# Nanobody mutations against a bacterial stress-response A/B barrel protein

The target is a bacterial stress-response A/B barrel domain-containing protein: MIKHIVAWKLKEENKKENALKIKVALEDLKDFIPEIKHIEVGINLNNTSAAMDVVLYSEFDNMNDLNSYQVNPHHVKTSNFVKSVVTERKVVDYEV

The starting nanobody (VHH) is: EVQLVESGGGVVQPGGSLRLSCAASGFPVSRAYLYWYRQAAGIERELIASITKRGKTSYVDSVKGRFTISRDNSENTMYLQMNSLRAEDTGLYYCAAVRRITMDIVAVYWGQGTLVTVSS

Predicted starting complex, target first:
Amino acid sequence: MIKHIVAWKLKEENKKENALKIKVALEDLKDFIPEIKHIEVGINLNNTSAAMDVVLYSEFDNMNDLNSYQVNPHHVKTSNFVKSVVTERKVVDYEV
Amino acid sequence: EVQLVESGGGVVQPGGSLRLSCAASGFPVSRAYLYWYRQAAGIERELIASITKRGKTSYVDSVKGRFTISRDNSENTMYLQMNSLRAEDTGLYYCAAVRRITMDIVAVYWGQGTLVTVSS
Repeated sequence: MIKHIVAWKLKEENKKENALKIKVALEDLKDFIPEIKHIEVGINLNNTSAAMDVVLYSEFDNMNDLNSYQVNPHHVKTSNFVKSVVTERKVVDYEV
Repeated sequence: EVQLVESGGGVVQPGGSLRLSCAASGFPVSRAYLYWYRQAAGIERELIASITKRGKTSYVDSVKGRFTISRDNSENTMYLQMNSLRAEDTGLYYCAAVRRITMDIVAVYWGQGTLVTVSS
């Protein structure tokens, strides 16, 4: 089981609405990308200097499935939107 | 044309209950993430409850156990059942919907708000 975790900081412009859009766009990928075993997007509640704004938590059976997810056309379109509204992206991929 | 129309606001005593409705037109509520926000005077709108298109609900701590979000796909309507109301629950209540329109576009829609006043 591969865990794919991504955190973003958003641009201040339209930040609250963009966070909602990111959540829907990513969670909707479950309807189109069969490799996704679990997907959840969280929006940060605690506003500290170290805080990120939005987090993706997702699960895949293996690295091949994660790679297939990342190149899937639905993911690519979602990623293009996310890139347009964020200032920072951090990723952790791990196995359990 | 997409519209969200809130109703059910009013004046209620502390400890009382109200049920808010958010009637949607122009899209099926079954295909959207749905939200309730509230806005007290002089404060930004705050998210208080959400329901995903798959039915997962979430609440902020200040309303947890007192408020229940739900939707009725056949009526194309979302609800907020508010119990054990307190003075700090007073404000304008907005419904919002977030949905994918195309592969490239996710849209956010807002209602115009319904006023809830909790006073003795």

The site is mostly helical. One stretch of the target presents hydrophobic L20, V24 and A25 among charged E17, K21, K23, E27, D28 and D31, and a second contributes H74 and K77. Numbering is sequential along each chain and follows no antibody scheme. All structures and binding changes here are computed, not measured.

## Round 1: D104G

D104, in the binder's CDR3, rests against target K77. The predicted affinity class for D104G is greatly improved.

Glycine only grazes target K77, T78 and F81, and binder R100 loses its hydrogen bond to the backbone of target A25. The gain may come from removing a crowded or poorly solvated carboxylate, or from letting the loop bend differently. D104G is carried forward in the running best.

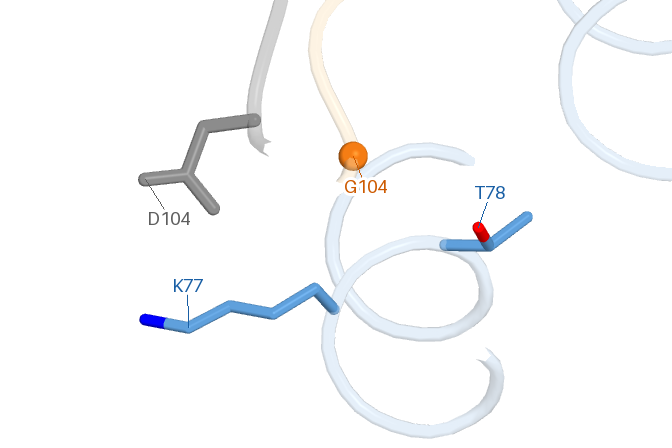
D104G, with the old side chain in gray, the new residue in orange, and target K77 and T78 in blue. The close-ups each come from a single predicted structure, whose polar contacts are dashed; a bond that most other predictions lack is treated as absent in the text.

## Round 2: R100G

In the running best, CDR3 residue R100 lies against target F32. Per the model, R100G probably lowers affinity sharply.

The variant cannot be placed on the target with confidence. Glycine removes the long side chain that reaches F32 and may also loosen the loop too much. R100 stays.

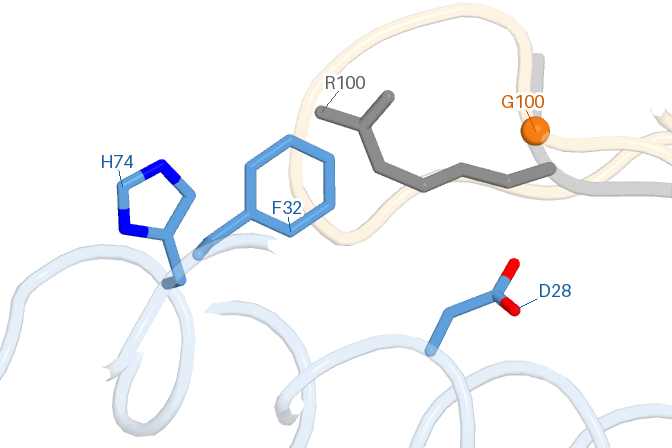
R100G beside target D28, F32 and H74.

## Round 3: R54G

R54 in CDR2 forms a salt bridge with target D31. Predicted affinity for the R54G variant stays about the same.

Glycine makes no lasting contact, so the salt bridge appears to contribute little overall, perhaps because water competes for both charges. The running best keeps R54.

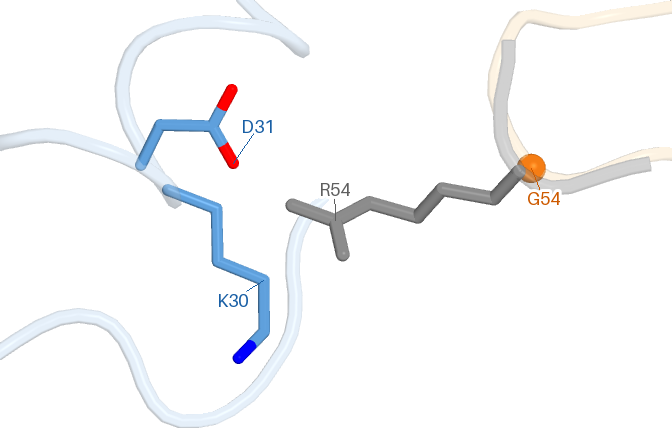
R54G near target K30 and D31.

## Round 4: K53Y

K53, also in CDR2, forms salt bridges with target D28 and D31. K53Y falls in the severely compromised class for predicted affinity.

No reliable binding arrangement emerges. Tyrosine removes the charge and adds a rigid ring, which may be hard to fit beside the two aspartates. The mutation is dropped.

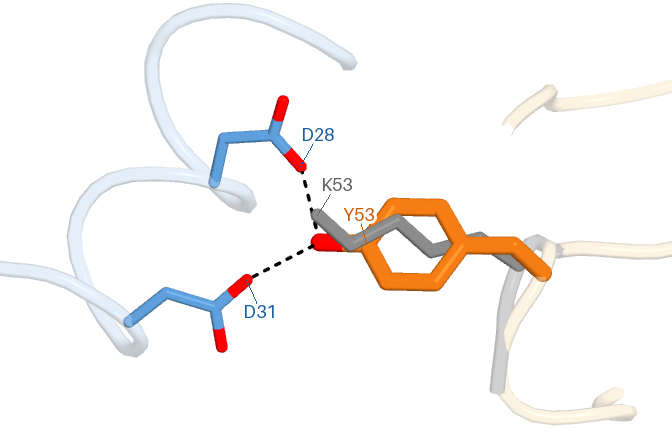
K53Y with target D28 and D31.

## Round 5: V108E

V108 in CDR3 sits against target E17 and K21. According to the model, V108E probably costs a great deal of affinity.

The modelled complex becomes too uncertain to read contacts from. Glutamate could in principle pair with K21, but repulsion from E17 and the loss of nonpolar packing plausibly outweigh that. Valine is retained.

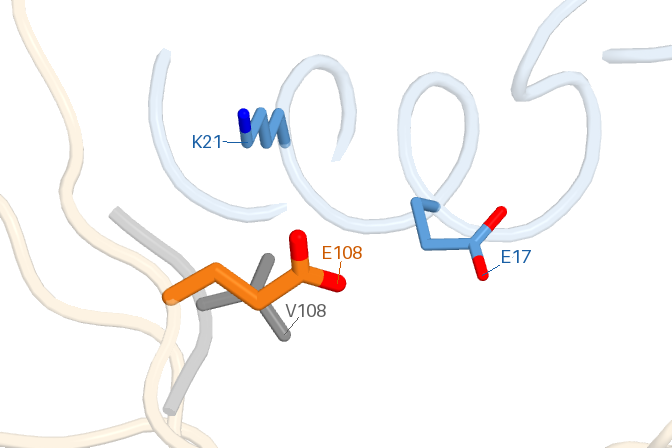
V108E beside target E17 and K21.

## Round 6: K53N

Asparagine now replaces the binder lysine that bridges target D28 and D31. Predicted affinity for K53N is essentially level with the running best.

N53 hydrogen-bonds to target D28. A compact, neutral donor seems sufficient, which suggests that tyrosine's problem is shape more than lost charge. With no clear gain, K53 remains.

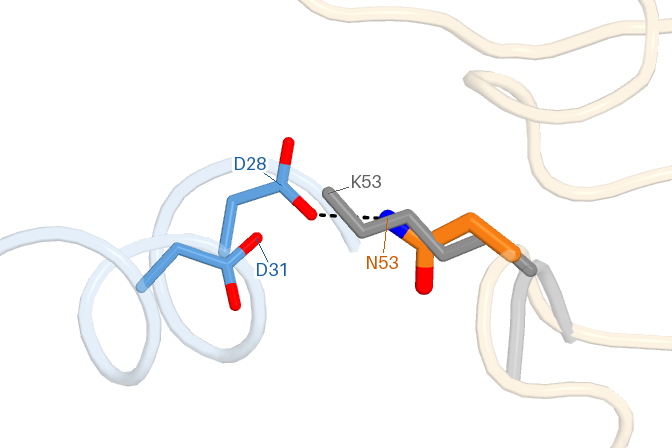
K53N with target D28 and D31.

## Round 7: G104W

Binder G104 only brushes target K77, T78 and F81. With G104W, the predicted affinity class is heavily compromised.

Tryptophan lies against target H74 and K77. Binder R100 regains its hydrogen bond to the target A25 backbone but leaves target F32, and binder M103 loses target K77. Bulk here apparently displaces neighbors in the loop, so a residue can gain contacts while the design suffers. Glycine stays.

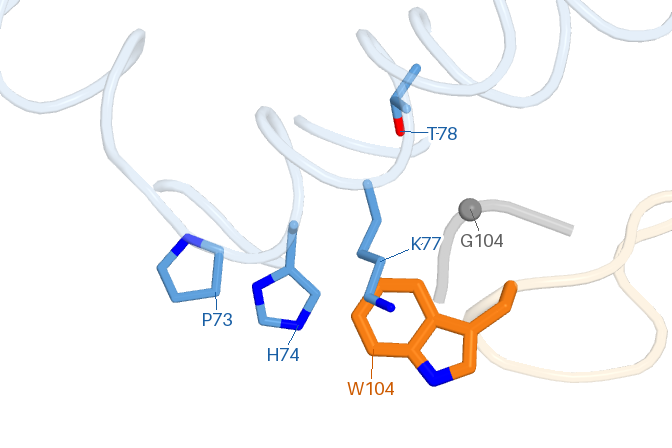
G104W among target P73, H74, K77 and T78.

## Round 8: Y33Q

Y33 in CDR1 covers target K23, V24 and E27 and hydrogen-bonds to E27. The model indicates that Y33Q probably weakens binding greatly.

It finds no dependable placement for this variant. Glutamine can still form hydrogen bonds, so the likelier loss is the broad aromatic surface against the helix. Y33 is kept.

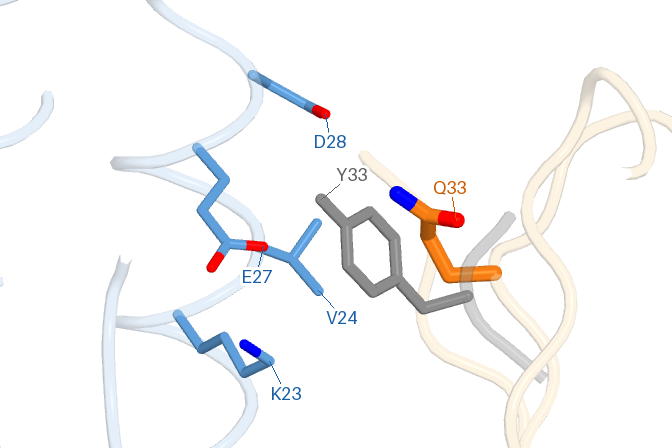
Y33Q facing target K23, V24, E27 and D28.

## Round 9: V98S

V98 in CDR3 contacts target L20 and V24. Predicted affinity for the V98S variant barely moves.

Serine keeps both contacts and hydrogen-bonds to the L20 backbone. Elsewhere, binder Y33 gains a hydrogen bond to target D28, binder Y35 and R45 meet target K23 and K16 respectively, and binder M103 loses target K77. These changes may offset the smaller nonpolar surface. The running best retains V98.

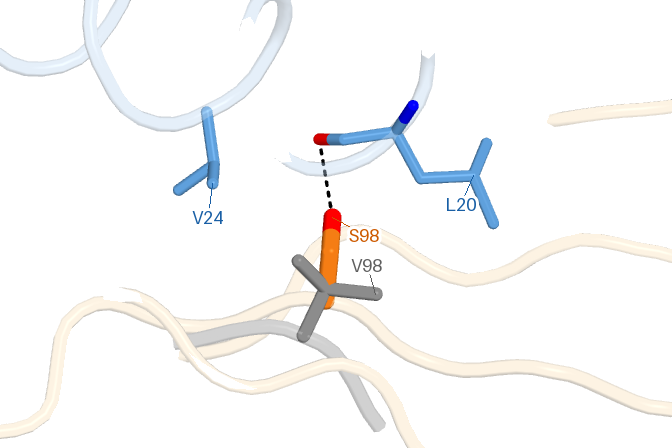
V98S against target L20 and V24.

## Round 10: M103P

M103 in CDR3 reaches across target P73, H74 and K77. M103P lands in the compromised class for predicted affinity.

Proline touches only H74, and binder Y33 switches its hydrogen bond from target E27 to D28. The short ring probably cannot cover this helix as flexible methionine does, and it also constrains the backbone. M103 stays.

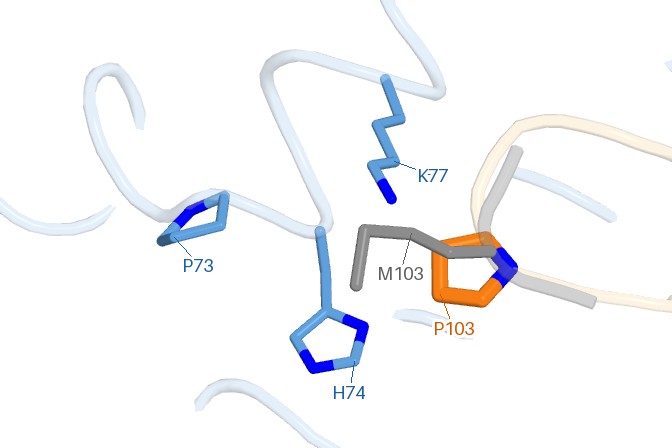
M103P near target P73, H74 and K77.

## Round 11: Y35R

Y35 in CDR1 leans on target L20. Per the model, Y35R probably reduces affinity by a wide margin.

No trustworthy complex is predicted. A charged guanidinium is likely a poor substitute for an aromatic ring beside leucine, particularly with target K23 nearby. The mutation is set aside.

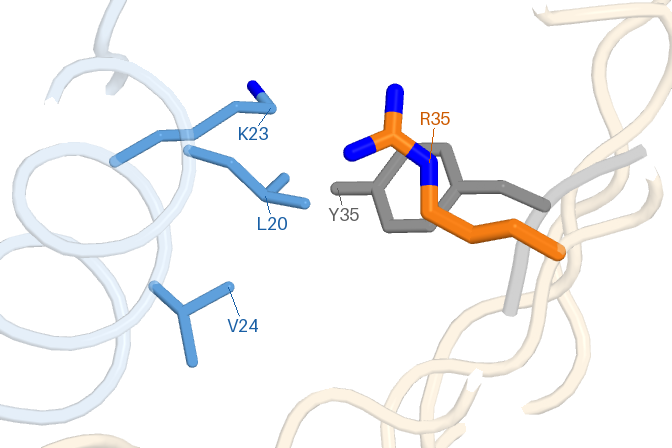
Y35R beside target L20, K23 and V24.

## Round 12: Y33W

Tryptophan replaces the binder tyrosine that spans target K23, V24 and E27 and hydrogen-bonds to E27. Predicted affinity for Y33W holds roughly steady.

W33 rests on target V24 and D28. The backbone of binder G104 gains a hydrogen bond to target T78, while binder V106 loses target V24. Taken with Y33Q, this suggests that an aromatic face matters more than the particular bond to E27. Y33 remains in the running best.

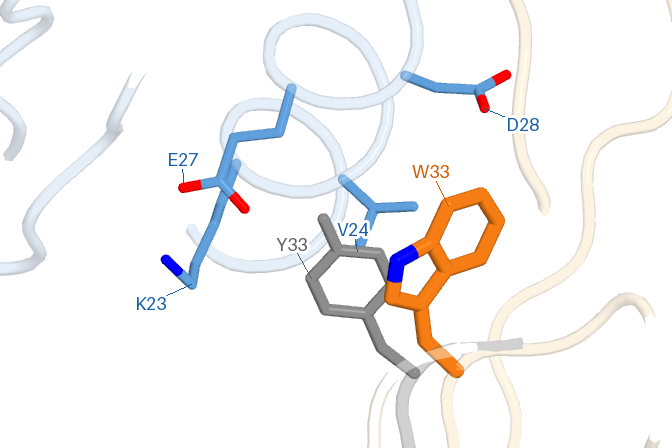
Y33W facing target K23, V24, E27 and D28.

## Round 13: R54L

Leucine takes the place of binder R54, the salt-bridge partner of target D31. The predicted affinity class for R54L is compromised.

Leucine finds no consistent target contact. Since glycine gives up the same bridge without penalty, the cost may lie in exposing an aliphatic side chain with nothing to bury it against. R54L is not kept.

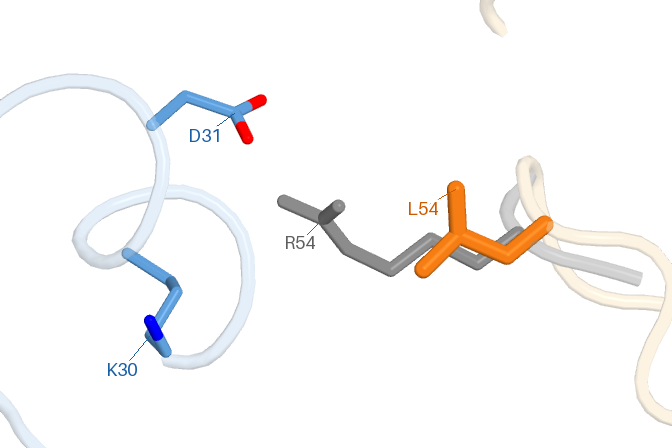
R54L near target K30 and D31.

## Round 14: V108A

This mutation trims the binder valine lying against target E17 and K21. By the model's estimate, V108A probably lowers affinity.

Alanine keeps E17 but no longer reaches K21, which binder V98 now touches. The penalty is milder than with glutamate, consistent with a nonpolar spot that is underfilled but spared a charge. V108 stays.

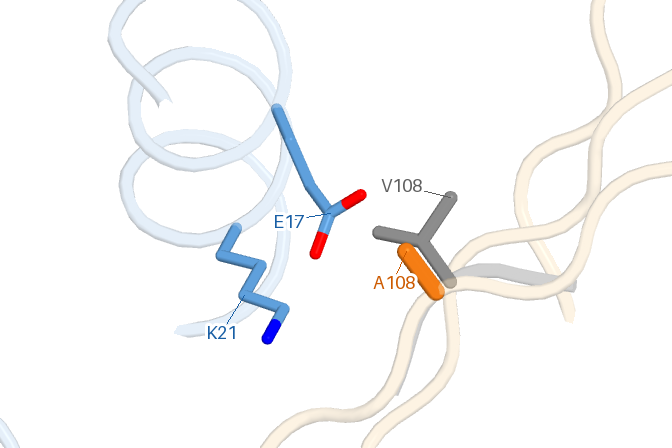
V108A beside target E17 and K21.

## Round 15: T57I

T57 in CDR2 has no persistent contact with the target. Predicted affinity for the T57I variant goes up.

Isoleucine has none either, so the contacts do not explain the gain, although an indirect effect on CDR2 shape is possible. T57I joins D104G in the running best.

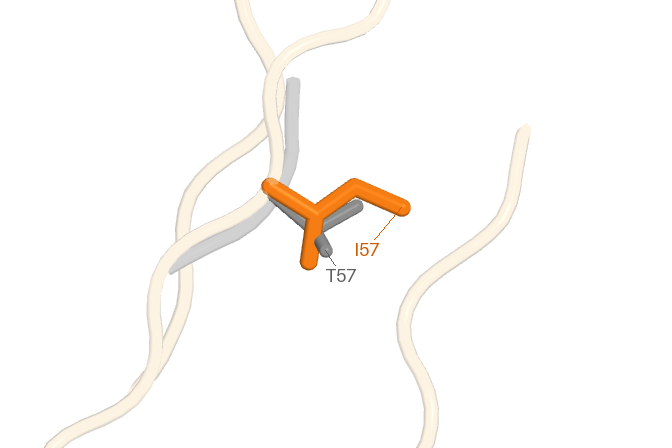
T57I, with no target residue close enough to be drawn.

## Round 16: R54F

On this new background, binder R54 still pairs with target D31. For R54F, the predicted affinity class is essentially unaltered.

Phenylalanine skims target E27, K30 and D31. That light contact may offset the cost of a hydrophobic group here, which leucine does not manage. The running best is unchanged.

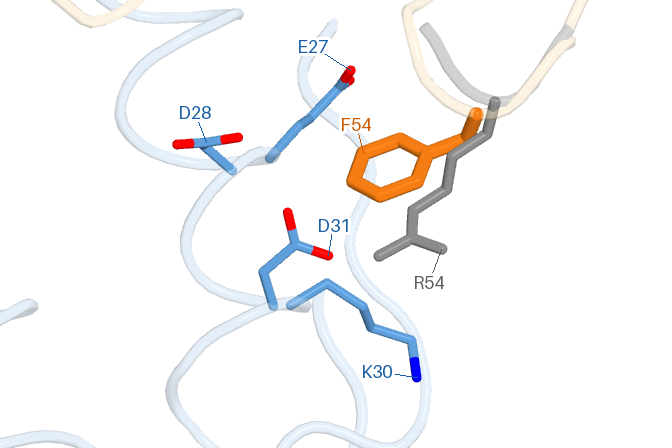
R54F near target E27, D28, K30 and D31.

## Round 17: R54Y

Tyrosine now replaces the same binder arginine, the one salt-bridged to target D31. Per the model, R54Y probably boosts affinity.

Y54 hydrogen-bonds to D31. It differs from phenylalanine only by its hydroxyl, so the likely advantage is a polar group held where the carboxylate can accept a bond. R54Y is carried forward with T57I and D104G.

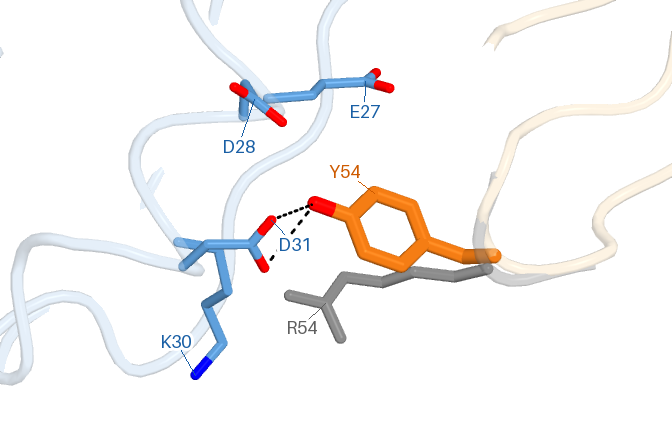
R54Y near target E27, D28, K30 and D31.

## Round 18: Y54L

Leucine replaces binder Y54, which hydrogen-bonds to target D31. Predicted affinity for the Y54L variant goes down.

Again leucine makes no stable contact, and binder R100 also stops packing against target D28. As with R54L, an aliphatic side chain seems poorly suited to this polar patch. Y54 stays.

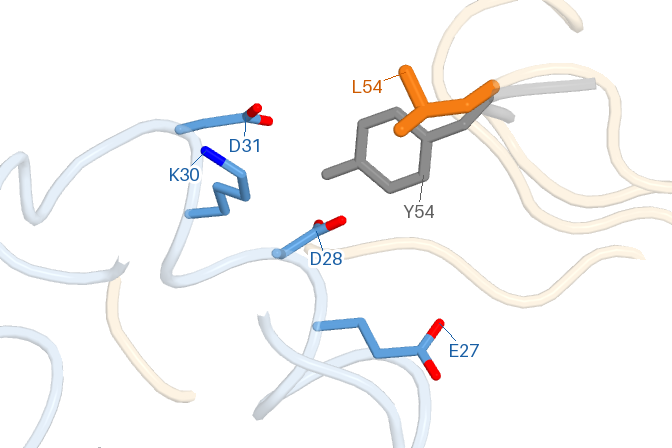
Y54L near target E27, D28, K30 and D31.

## Round 19: V106F

V106 in CDR3 nestles among target K21, V24 and A25. V106F is classed as severely compromised in predicted affinity.

Phenylalanine keeps V24 and A25 but trades K21 for target D28. Binder Y33 loses its packing with target K23 and E27 and moves its hydrogen bond from E27 to D28, while binder Y54 gains packing with target D31. The ring is probably too large and shifts how the neighboring loops sit on the helix. V106 is retained.

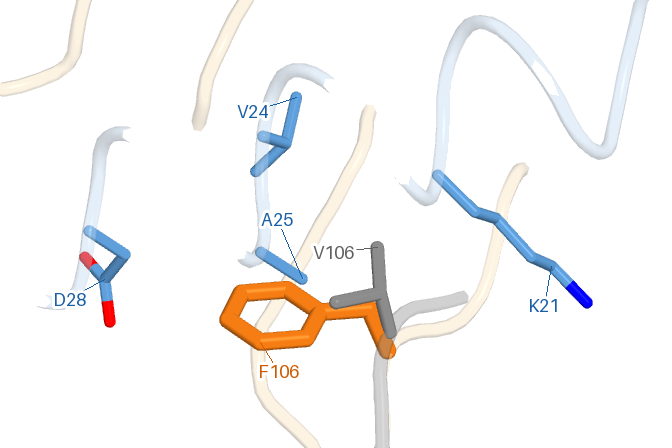
V106F among target K21, V24, A25 and D28.

## The overall best: R54Y, T57I and D104G

The best design carries these three mutations and is predicted to bind far better than the start, with a confidently modelled interface. Its sequence is: EVQLVESGGGVVQPGGSLRLSCAASGFPVSRAYLYWYRQAAGIERELIASITKYGKISYVDSVKGRFTISRDNSENTMYLQMNSLRAEDTGLYYCAAVRRITMGIVAVYWGQGTLVTVSS

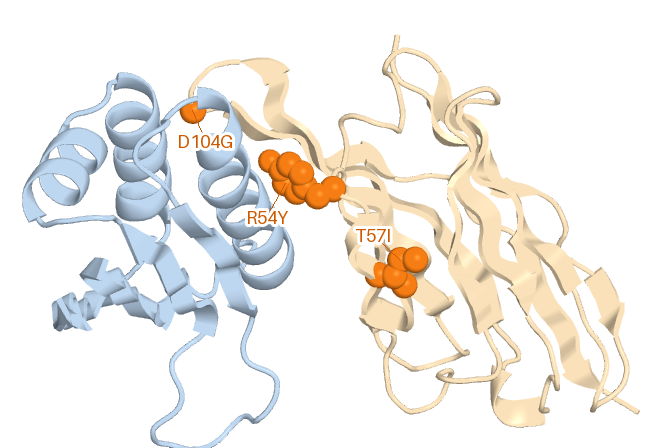
The whole final complex, with the target in pale blue, the binder in pale orange and the side chains that differ from the start as orange spheres.

## What this target wants from a binder

The predictions favor closely fitted packing along the target helix from E17 to E27. On the binder, that means an aromatic residue at 33 (tyrosine or tryptophan), tyrosine at 35 and compact valines at 106 and 108. Position 98 accepts valine or serine. In the final model, framework E44 forms a salt bridge with target K16 and framework W110 hydrogen-bonds to target E17, though neither is tested by mutation.

Around target D28 and D31, hydrogen-bond donors appear to serve at least as well as positive charges in CDR2: lysine or asparagine at binder 53, and preferably tyrosine at 54. Isoleucine is favored over threonine at binder 57, for no reason visible in the contacts.

In CDR3, the predictions favor keeping R100 against target D28 and F32, M103 across target P73, H74 and K77, and glycine at 104. They disfavor large rings at binder 53, 104 and 106, arginine at 35, glutamate at 108 and leucine at 54. They also penalize giving up packing surface through Y33Q, R100G, M103P or V108A.